# Substitutions in a nanobody against a late promoter transcription accessory protein

The target was the late promoter transcription accessory protein from Caudoviricetes: MNNLNPFKSQNIIETDEMKGLFKELQELTTRICLQYVEDCGTTVSIDSIHRNIQASIDYDITVFKICANSALLNQPNTNLPPEERIVIAAHTAYNEIVDNGKA

The starting nanobody, numbered sequentially along its chain, was: QVQLQESGGGLVQAGGSLRLSCAGSGRTLSLYRMAWFRQAPGKEREFVSSINWESGNTVYRDSVKGRFTIARDNAANAVYLQMNSLKPEDTAVYYCAAAERGKRFSYWGQGTQVTVSS

The predicted pose of the binder on its target:
């Protein structure tokens, strides 16, 4: 079970479900970064914006993997198939990042 | 607006240690989630470690967990990164960054070079 933990792999993004969640996370982080620039009214270079977005996405993905691994290991009901348990853990981590700004 | 200044970088042998400092001015760092990022030549800037000032919760990239420790110092208005068991792969410019609650990292220092020789 733990030997197939995709949240510890560098290639977690390759599954179709994970690709979808990471794309949504990237889009959310990009929107937040762009909104911050607009709210502050500062003039920033396009390269600086891209670096901030890229760095923030890397942070969010790192936190997602940690939260998802914790959620998978701490699931109260482990009778479900491994694939379903992984999807549940992934959505738990995504919602924690979105709802409480743990990112 | 908060301003961030890194220090403590340098040249060190593999297996050695360095302590990076990030001094905040203009505002107390306790208002922010603080993080260290690094950028090796030819690579994208990558997250290393963060600390949520309010909760004290820390996050580490897997490749540094157990070797690096992030810490906060209210009196000095500073964040530190203690780097032990350094490897040549840790060679990079290290950046301090700050994020307001519910936001992403918008405040950055100028970076400090860390070079680990084999």
């Amino acid at each position: 079970m733990n030997n197939l933990n995709p949240f510890k792999s560098q290639n977690i993004i390759e599954t179709d479900e994970m690709k979808g969640l990471f794309k949504e996370l990237q889009e959310l982080t990009t929107r937040i970064c762009l909104q911050y620039v607009e709210d502050c009214g500062t003039t920033v270079s396009i390269d600086s914006i891209h670096r901030n977005i890229q760095a923030s996405i890397d942070y969010d993905i790192t936190v997602f993997k940690i939260c998802a691994n914790s959620a998978l290991l701490n699931q109260p009901n482990t009778n479900l198939p491994p694939e379903e348990r992984i999807v549940i853990a992934a959505h738990t981590a995504y919602n924690e990042i979105v709802d409480n700004g743990k990112a | 607006q908060v301003q961030l200044q890194e220090s403590g970088g340098g040249l060190v042998q593999a297996g050695g240690s360095l302590r990076l400092s990030c001094a905040g001015s203009g505002r107390t760092l306790s208002l922010y989630r603080m993080a260290w990022f690094r950028q090796a030549p030819g690579k994208e800037r990558e997250f290393v470690s963060s600390i949520n000032w309010e909760s004290g919760n820390t996050v580490y990239r897997d490749s540094v967990k157990g070797r690096f420790t992030i810490a906060r110092d209210n009196a000095a208005n500073a964040v530190y990164l203690q780097m032990n068991s350094l490897k040549p792969e840790d060679t990079a410019v290290y950046y301090c960054a700050a994020a307001e609650r519910g936001k992403r990292f918008s405040y950055w220092g100028q970076g400090t070079q860390v070079t680990v020789s084999s």

All structures and binding changes here were computed from predicted interfaces, and none was measured.

Design 1. Given Ser106 to His in CDR3, the binder was expected to surpass the starting design in binding. Serine had rested against target Tyr36, while histidine reached Cys33 as well, probably covering more of that helix with its ring. This became the template, the design on which further substitutions were made.

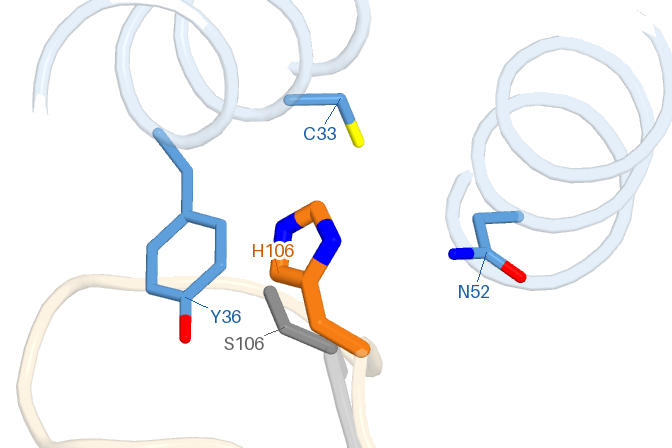
Ser106 to His near target Cys33, Tyr36 and Asn52, with the old side chain gray, the new one orange and target residues blue. Each close-up shows one of several predicted models, with close polar atoms joined by dashes; the text counts only contacts that most of the models share.

Design 2. The binder bearing Gly102 to Lys and Tyr107 to Thr, both in CDR3, outperformed the template in the prediction. Position 102 still only grazed the target, and position 107 lost its hydrogen bond to target Tyr36. Binder Phe105, however, gained a backbone hydrogen bond to target Ser56, suggesting that the loop had settled differently. Neither substitution could be credited alone, and both were carried forward.

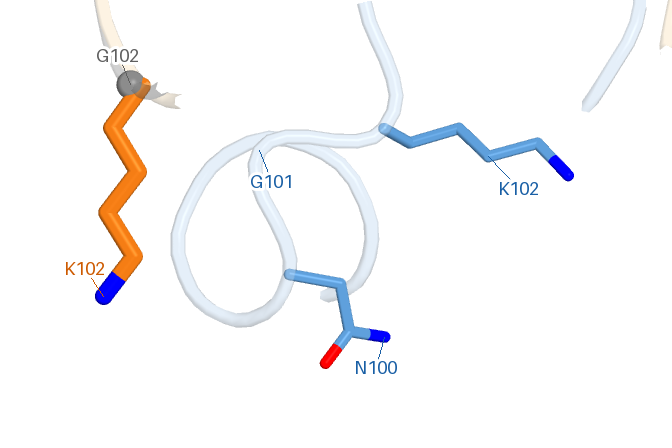
Binder Gly102 to Lys near target Asn100, Gly101 and Lys102.

Design 3. With Lys103 to Glu in CDR3, the modelled interaction kept about the strength of the template's. Both side chains lay against target Tyr36, so that contact may have depended more on their carbon stems than on charge. The template kept lysine.

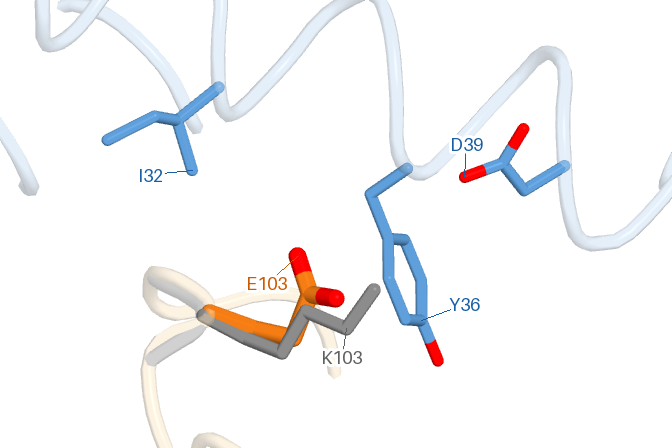
Lys103 to Glu near target Ile32, Tyr36 and Asp39.

Design 4. According to the prediction, the variant with Lys103 to Leu and Arg104 to Ser bound worse than the template. Leucine kept target Tyr36 and added Ile32. Arginine had stretched from CDR3 across target Thr29, Ile32, Cys33 and Ser56 and formed a salt bridge with Asp60, whereas serine only brushed that surface. Losing this reach and charge probably outweighed anything leucine offered, and the pair was dropped.

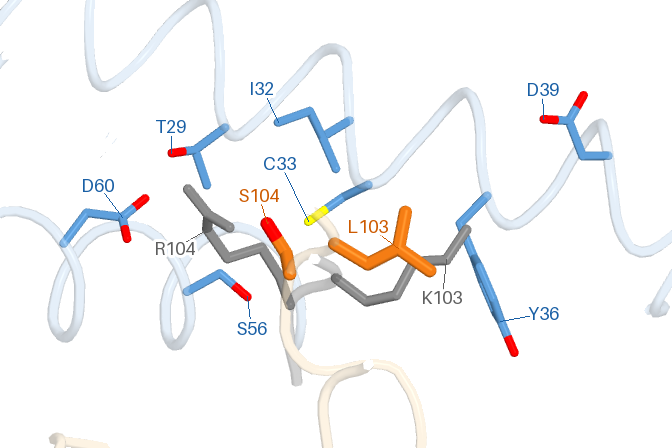
Lys103 to Leu and Arg104 to Ser near target Ile32, Tyr36, Ser56 and Asp60.

Design 5. Given Arg104 to Phe alone, binding was expected to fall far short of the template's. The ring settled against target Cys33, Tyr36, Val37 and Asn52, leaving the Asp60 salt bridge broken. Binder Arg45 also stopped packing against target Arg51. Bulk apparently could not replace a long, positively charged side chain, and arginine stayed.

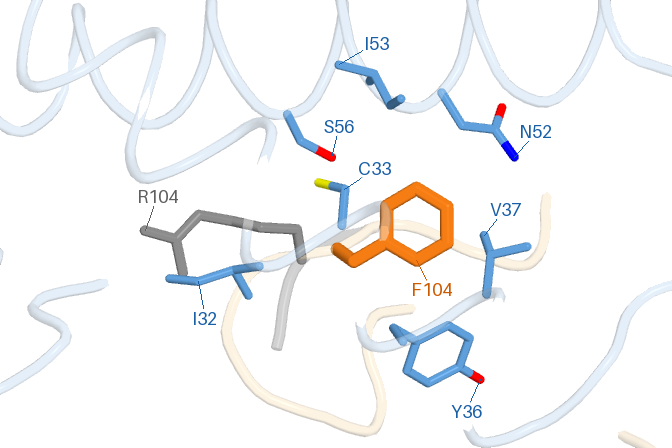
Arg104 to Phe near target Cys33, Tyr36, Val37 and Asn52.

Design 6. The binder bearing Arg33 to Leu in CDR1 was predicted to underperform the template by a wide margin. Arginine had both leaned on target Tyr59 and hydrogen-bonded to it. Leucine's side chain cannot make that bond, a plausible cause, although the variant could not be placed reliably on the target. It was set aside.

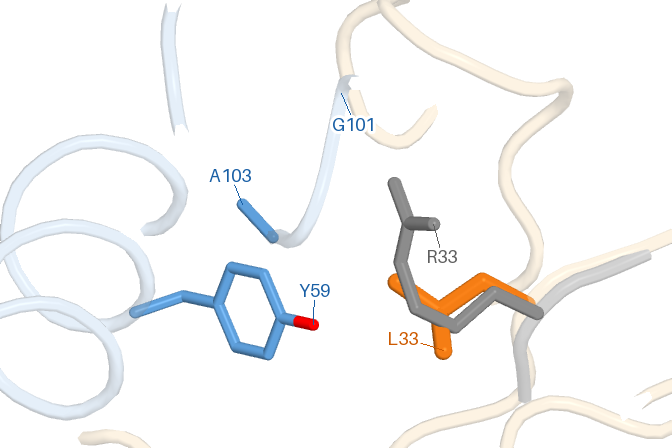
Arg33 to Leu, overlaid on the template's pose, near target Tyr59, Gly101 and Ala103.

Design 7. With Phe105 to Gln in CDR3, the computed interaction lost much of its strength against the template. Phenylalanine had pressed against target Tyr59 and made the backbone hydrogen bond to Ser56. The variant's position was uncertain, but a flexible polar amide was probably a poor replacement for a ring beside tyrosine. Phenylalanine was retained.

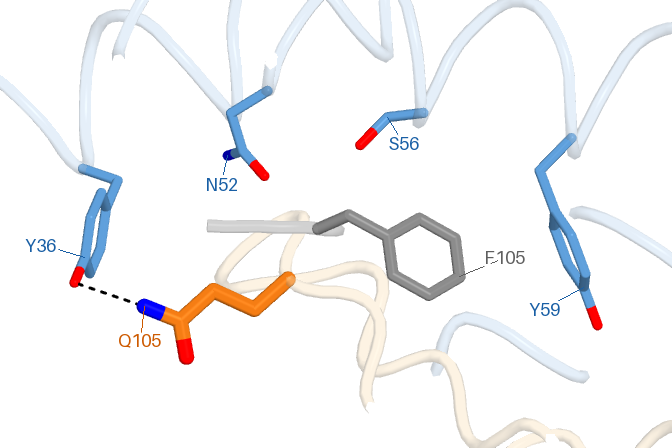
Phe105 to Gln near target Tyr36, Asn52, Ser56 and Tyr59.

Design 8. The variant combining Arg33 to Met with Arg104 to Asn was predicted to bind far worse than the template. No dependable arrangement of the complex emerged. These neutral residues replaced the partners of target Tyr59 and Asp60 together, so either loss, or both, could have been responsible. Both arginines stayed.

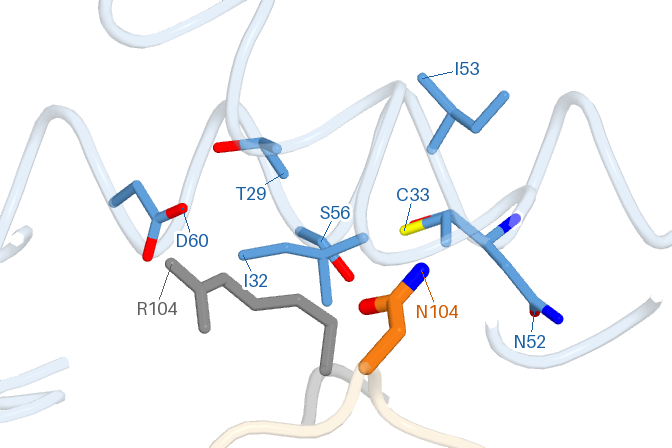
Arg104 to Asn, overlaid on the template's pose, near target Ile32, Cys33, Ser56 and Asp60.

Design 9. Given Phe105 to Tyr, the variant was expected to fall well short of the template in binding. Only a hydroxyl had been added to the ring that met target Tyr59, yet the complex could no longer be modelled with confidence. The hydroxyl may have been awkward to fit or costly to bury. The template was unchanged.

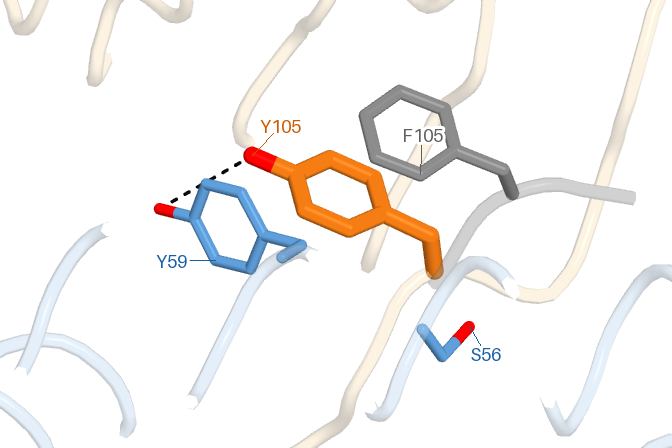
Phe105 to Tyr near target Ser56 and Tyr59.

Design 10. The binder bearing Ser30 to Lys and Leu31 to Asp in CDR1 outperformed the template in computed binding. Neither position touched the target consistently before or after, so the contacts did not explain the gain. Both substitutions entered the template.

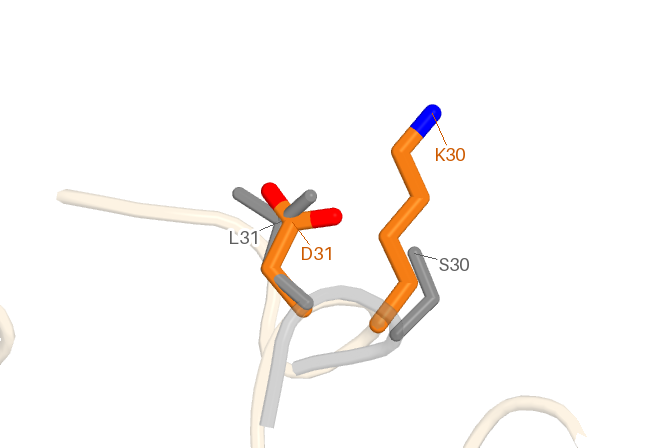
Ser30 to Lys and Leu31 to Asp, with no target residue close enough to draw.

Design 11. With Arg104 to Met and His106 to Ile, the predicted interaction was far weaker than the template's. In the template, His106 lay against target Cys33 and Tyr36 and now also hydrogen-bonded to Asn52. Isoleucine's side chain could not supply that bond, nor could methionine form the salt bridge to target Asp60. Either loss may have mattered, but the new contacts were unresolved. Neither substitution was kept.

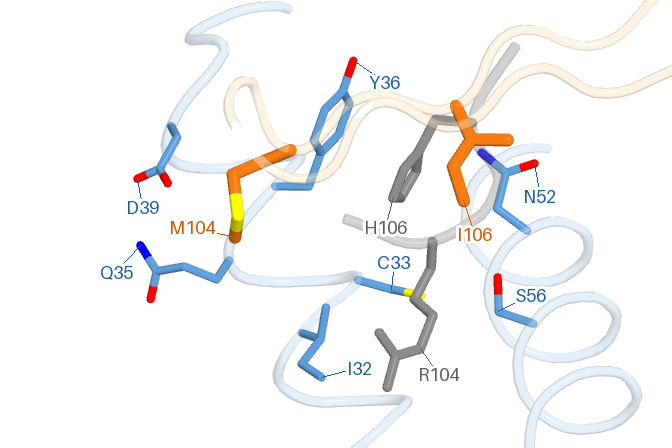
Arg104 to Met and His106 to Ile, overlaid on the template's pose, near target Cys33, Tyr36, Asn52 and Ser56.

Design 12. According to the prediction, pairing Ser50 to Leu in CDR2 with Phe105 to Leu made binding far worse than the template's. Serine had only skimmed target Tyr59, while phenylalanine sat against it. Two branched side chains may have disturbed the fit around that tyrosine, though no reliable structure showed this. The pair was discarded.

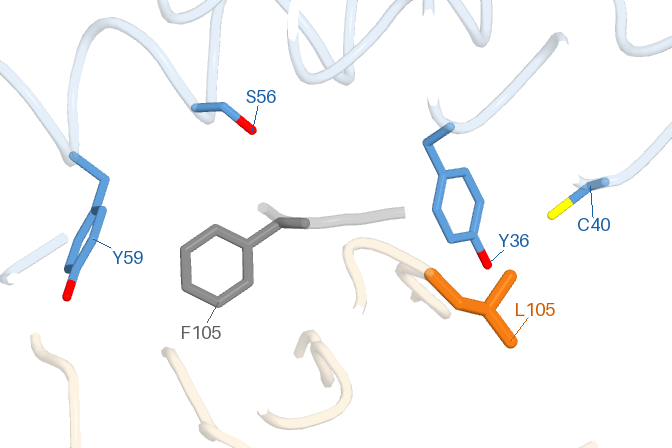
Phe105 to Leu, overlaid on the template's pose, near target Tyr36, Ser56 and Tyr59.

Design 13. Given Ser50 to Asp and His106 to Trp, binding was expected to fall far below the template's. Aspartate touched and hydrogen-bonded to target Tyr59, while binder Arg33 lost both of those contacts. Tryptophan left target Cys33 and Tyr36 for Asn52, Ser56 and Tyr59. Binder Phe105 picked up target Tyr36 and Val37, and binder Arg104 lost target Cys33 but gained a backbone bond to Ser56. The new contacts apparently did not repay those displaced, and the template stood.

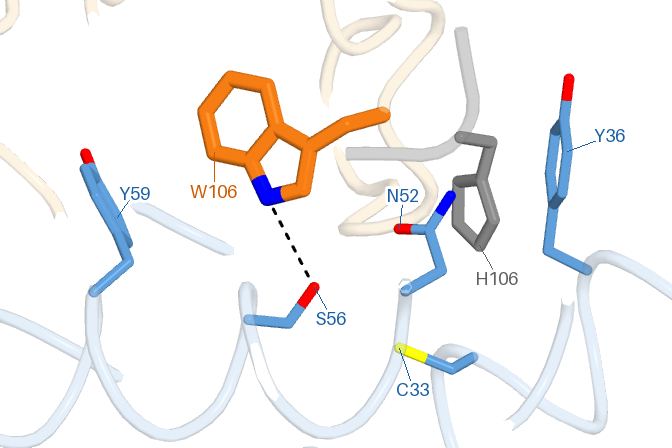
His106 to Trp near target Cys33, Tyr36, Asn52, Ser56 and Tyr59.

Design 14. The binder bearing Glu100 to Phe in CDR3 was predicted to perform much like the template. Glutamate had scarcely reached target Tyr36, and phenylalanine found no lasting partner. Gains elsewhere, including a salt bridge from binder Lys103 to target Asp39, may have been offset by binder His106 losing target Cys33. Glutamate remained.

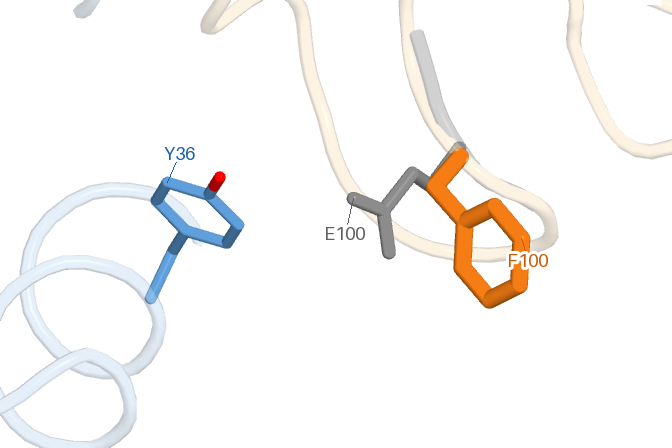
Glu100 to Phe near target Tyr36.

Design 15. With Phe105 to Leu alone, the modelled interaction lost a great deal of strength against the template. Its geometry was uncertain, as in design 12, but this time the loss came without any change at position 50. Hydrophobicity alone seemed insufficient beside target Tyr59, where a flat ring probably fitted better. The substitution was rejected.

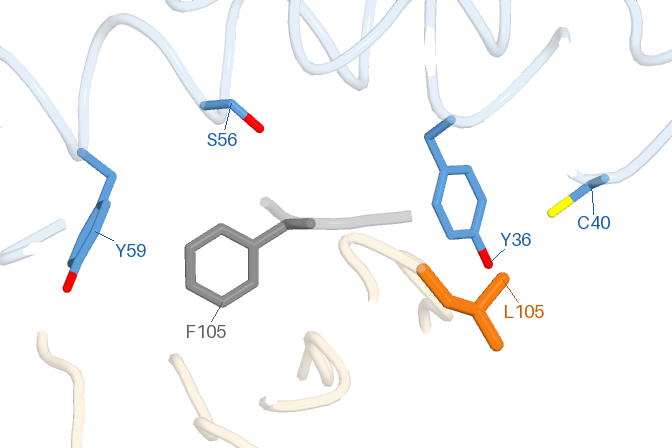
Phe105 to Leu, overlaid on the template's pose, near target Tyr36, Cys40, Ser56 and Tyr59.

Design 16. According to the prediction, the variant with Ser50 to Trp and His106 to Ile bound far worse than the template. Its placement was too doubtful to assign contacts. Tryptophan may have crowded target Tyr59, or isoleucine may have failed to replace histidine against target Cys33, Tyr36 and Asn52. Neither was adopted.

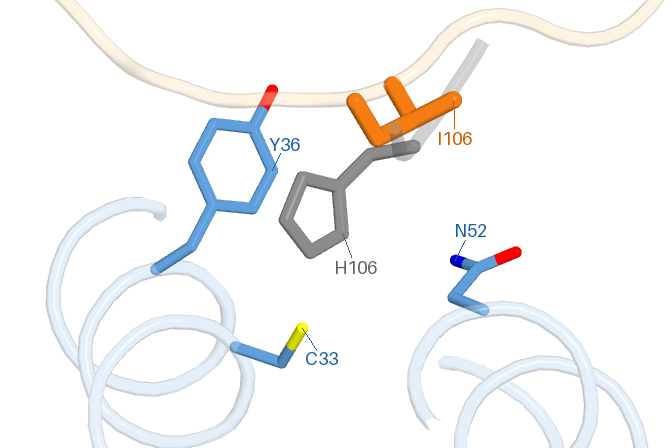
His106 to Ile, overlaid on the template's pose, near target Cys33, Tyr36 and Asn52.

Design 17. Given Ser50 to Thr and Phe105 to Tyr, the variant was expected to fall short of the template in binding. Tyrosine preserved the contacts with target Ser56 and Tyr59, and threonine also settled against Tyr59. Despite some gains elsewhere, binder Arg33, Phe47 and His106 lost their packing with target Tyr59, Asp58 and Cys33, respectively. Tyrosine could therefore be accommodated here, though perhaps at a cost to its neighbours. The pair was not kept.

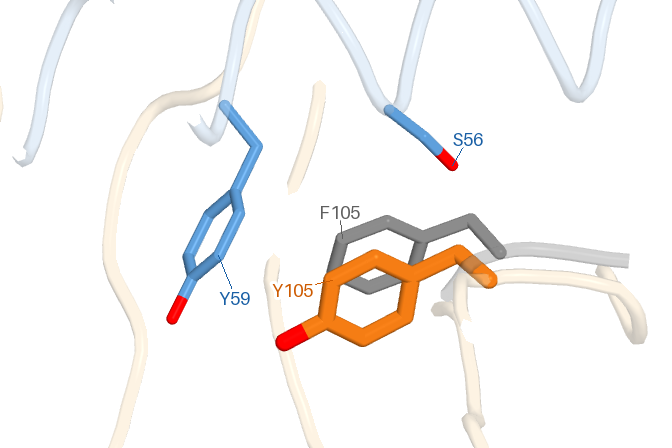
Phe105 to Tyr near target Ser56 and Tyr59.

The best overall was design 10, which had a confidently modelled interface and was predicted to bind far better than the start. It carried Ser30 to Lys, Leu31 to Asp, Gly102 to Lys, Ser106 to His and Tyr107 to Thr.

Its sequence was: QVQLQESGGGLVQAGGSLRLSCAGSGRTLKDYRMAWFRQAPGKEREFVSSINWESGNTVYRDSVKGRFTIARDNAANAVYLQMNSLKPEDTAVYYCAAAERKKRFHTWGQGTQVTVSS

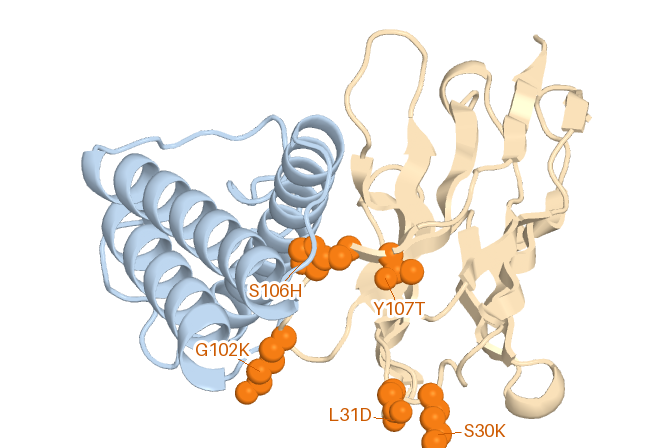
The final complex, with the target pale blue, the binder pale orange and side chains that differ from the start as orange spheres.

The predictions favored a binder built around four residues. Arg104 supplied length to cross target Ile32, Cys33 and Ser56, and positive charge for Asp60. Binder Arg33 and Phe105 shared target Tyr59, one offering a hydrogen bond and the other a plain aromatic ring. His106 offered a compact polar ring to target Cys33, Tyr36 and Asn52. The binder's framework residues Phe37, Glu44, Arg45, Phe47, Arg61 and Trp108 lined the target from Arg51 to Thr62, including a salt bridge from Arg61 to target Asp58, but were never varied.

The predictions tolerated Phe at binder position 100 and Glu at 103. They went against every design that replaced Arg33, Arg104 or Phe105, even conservatively. They also disfavored enlarging Ser50 or putting Ile or Trp at 106, although those changes were only tried alongside others.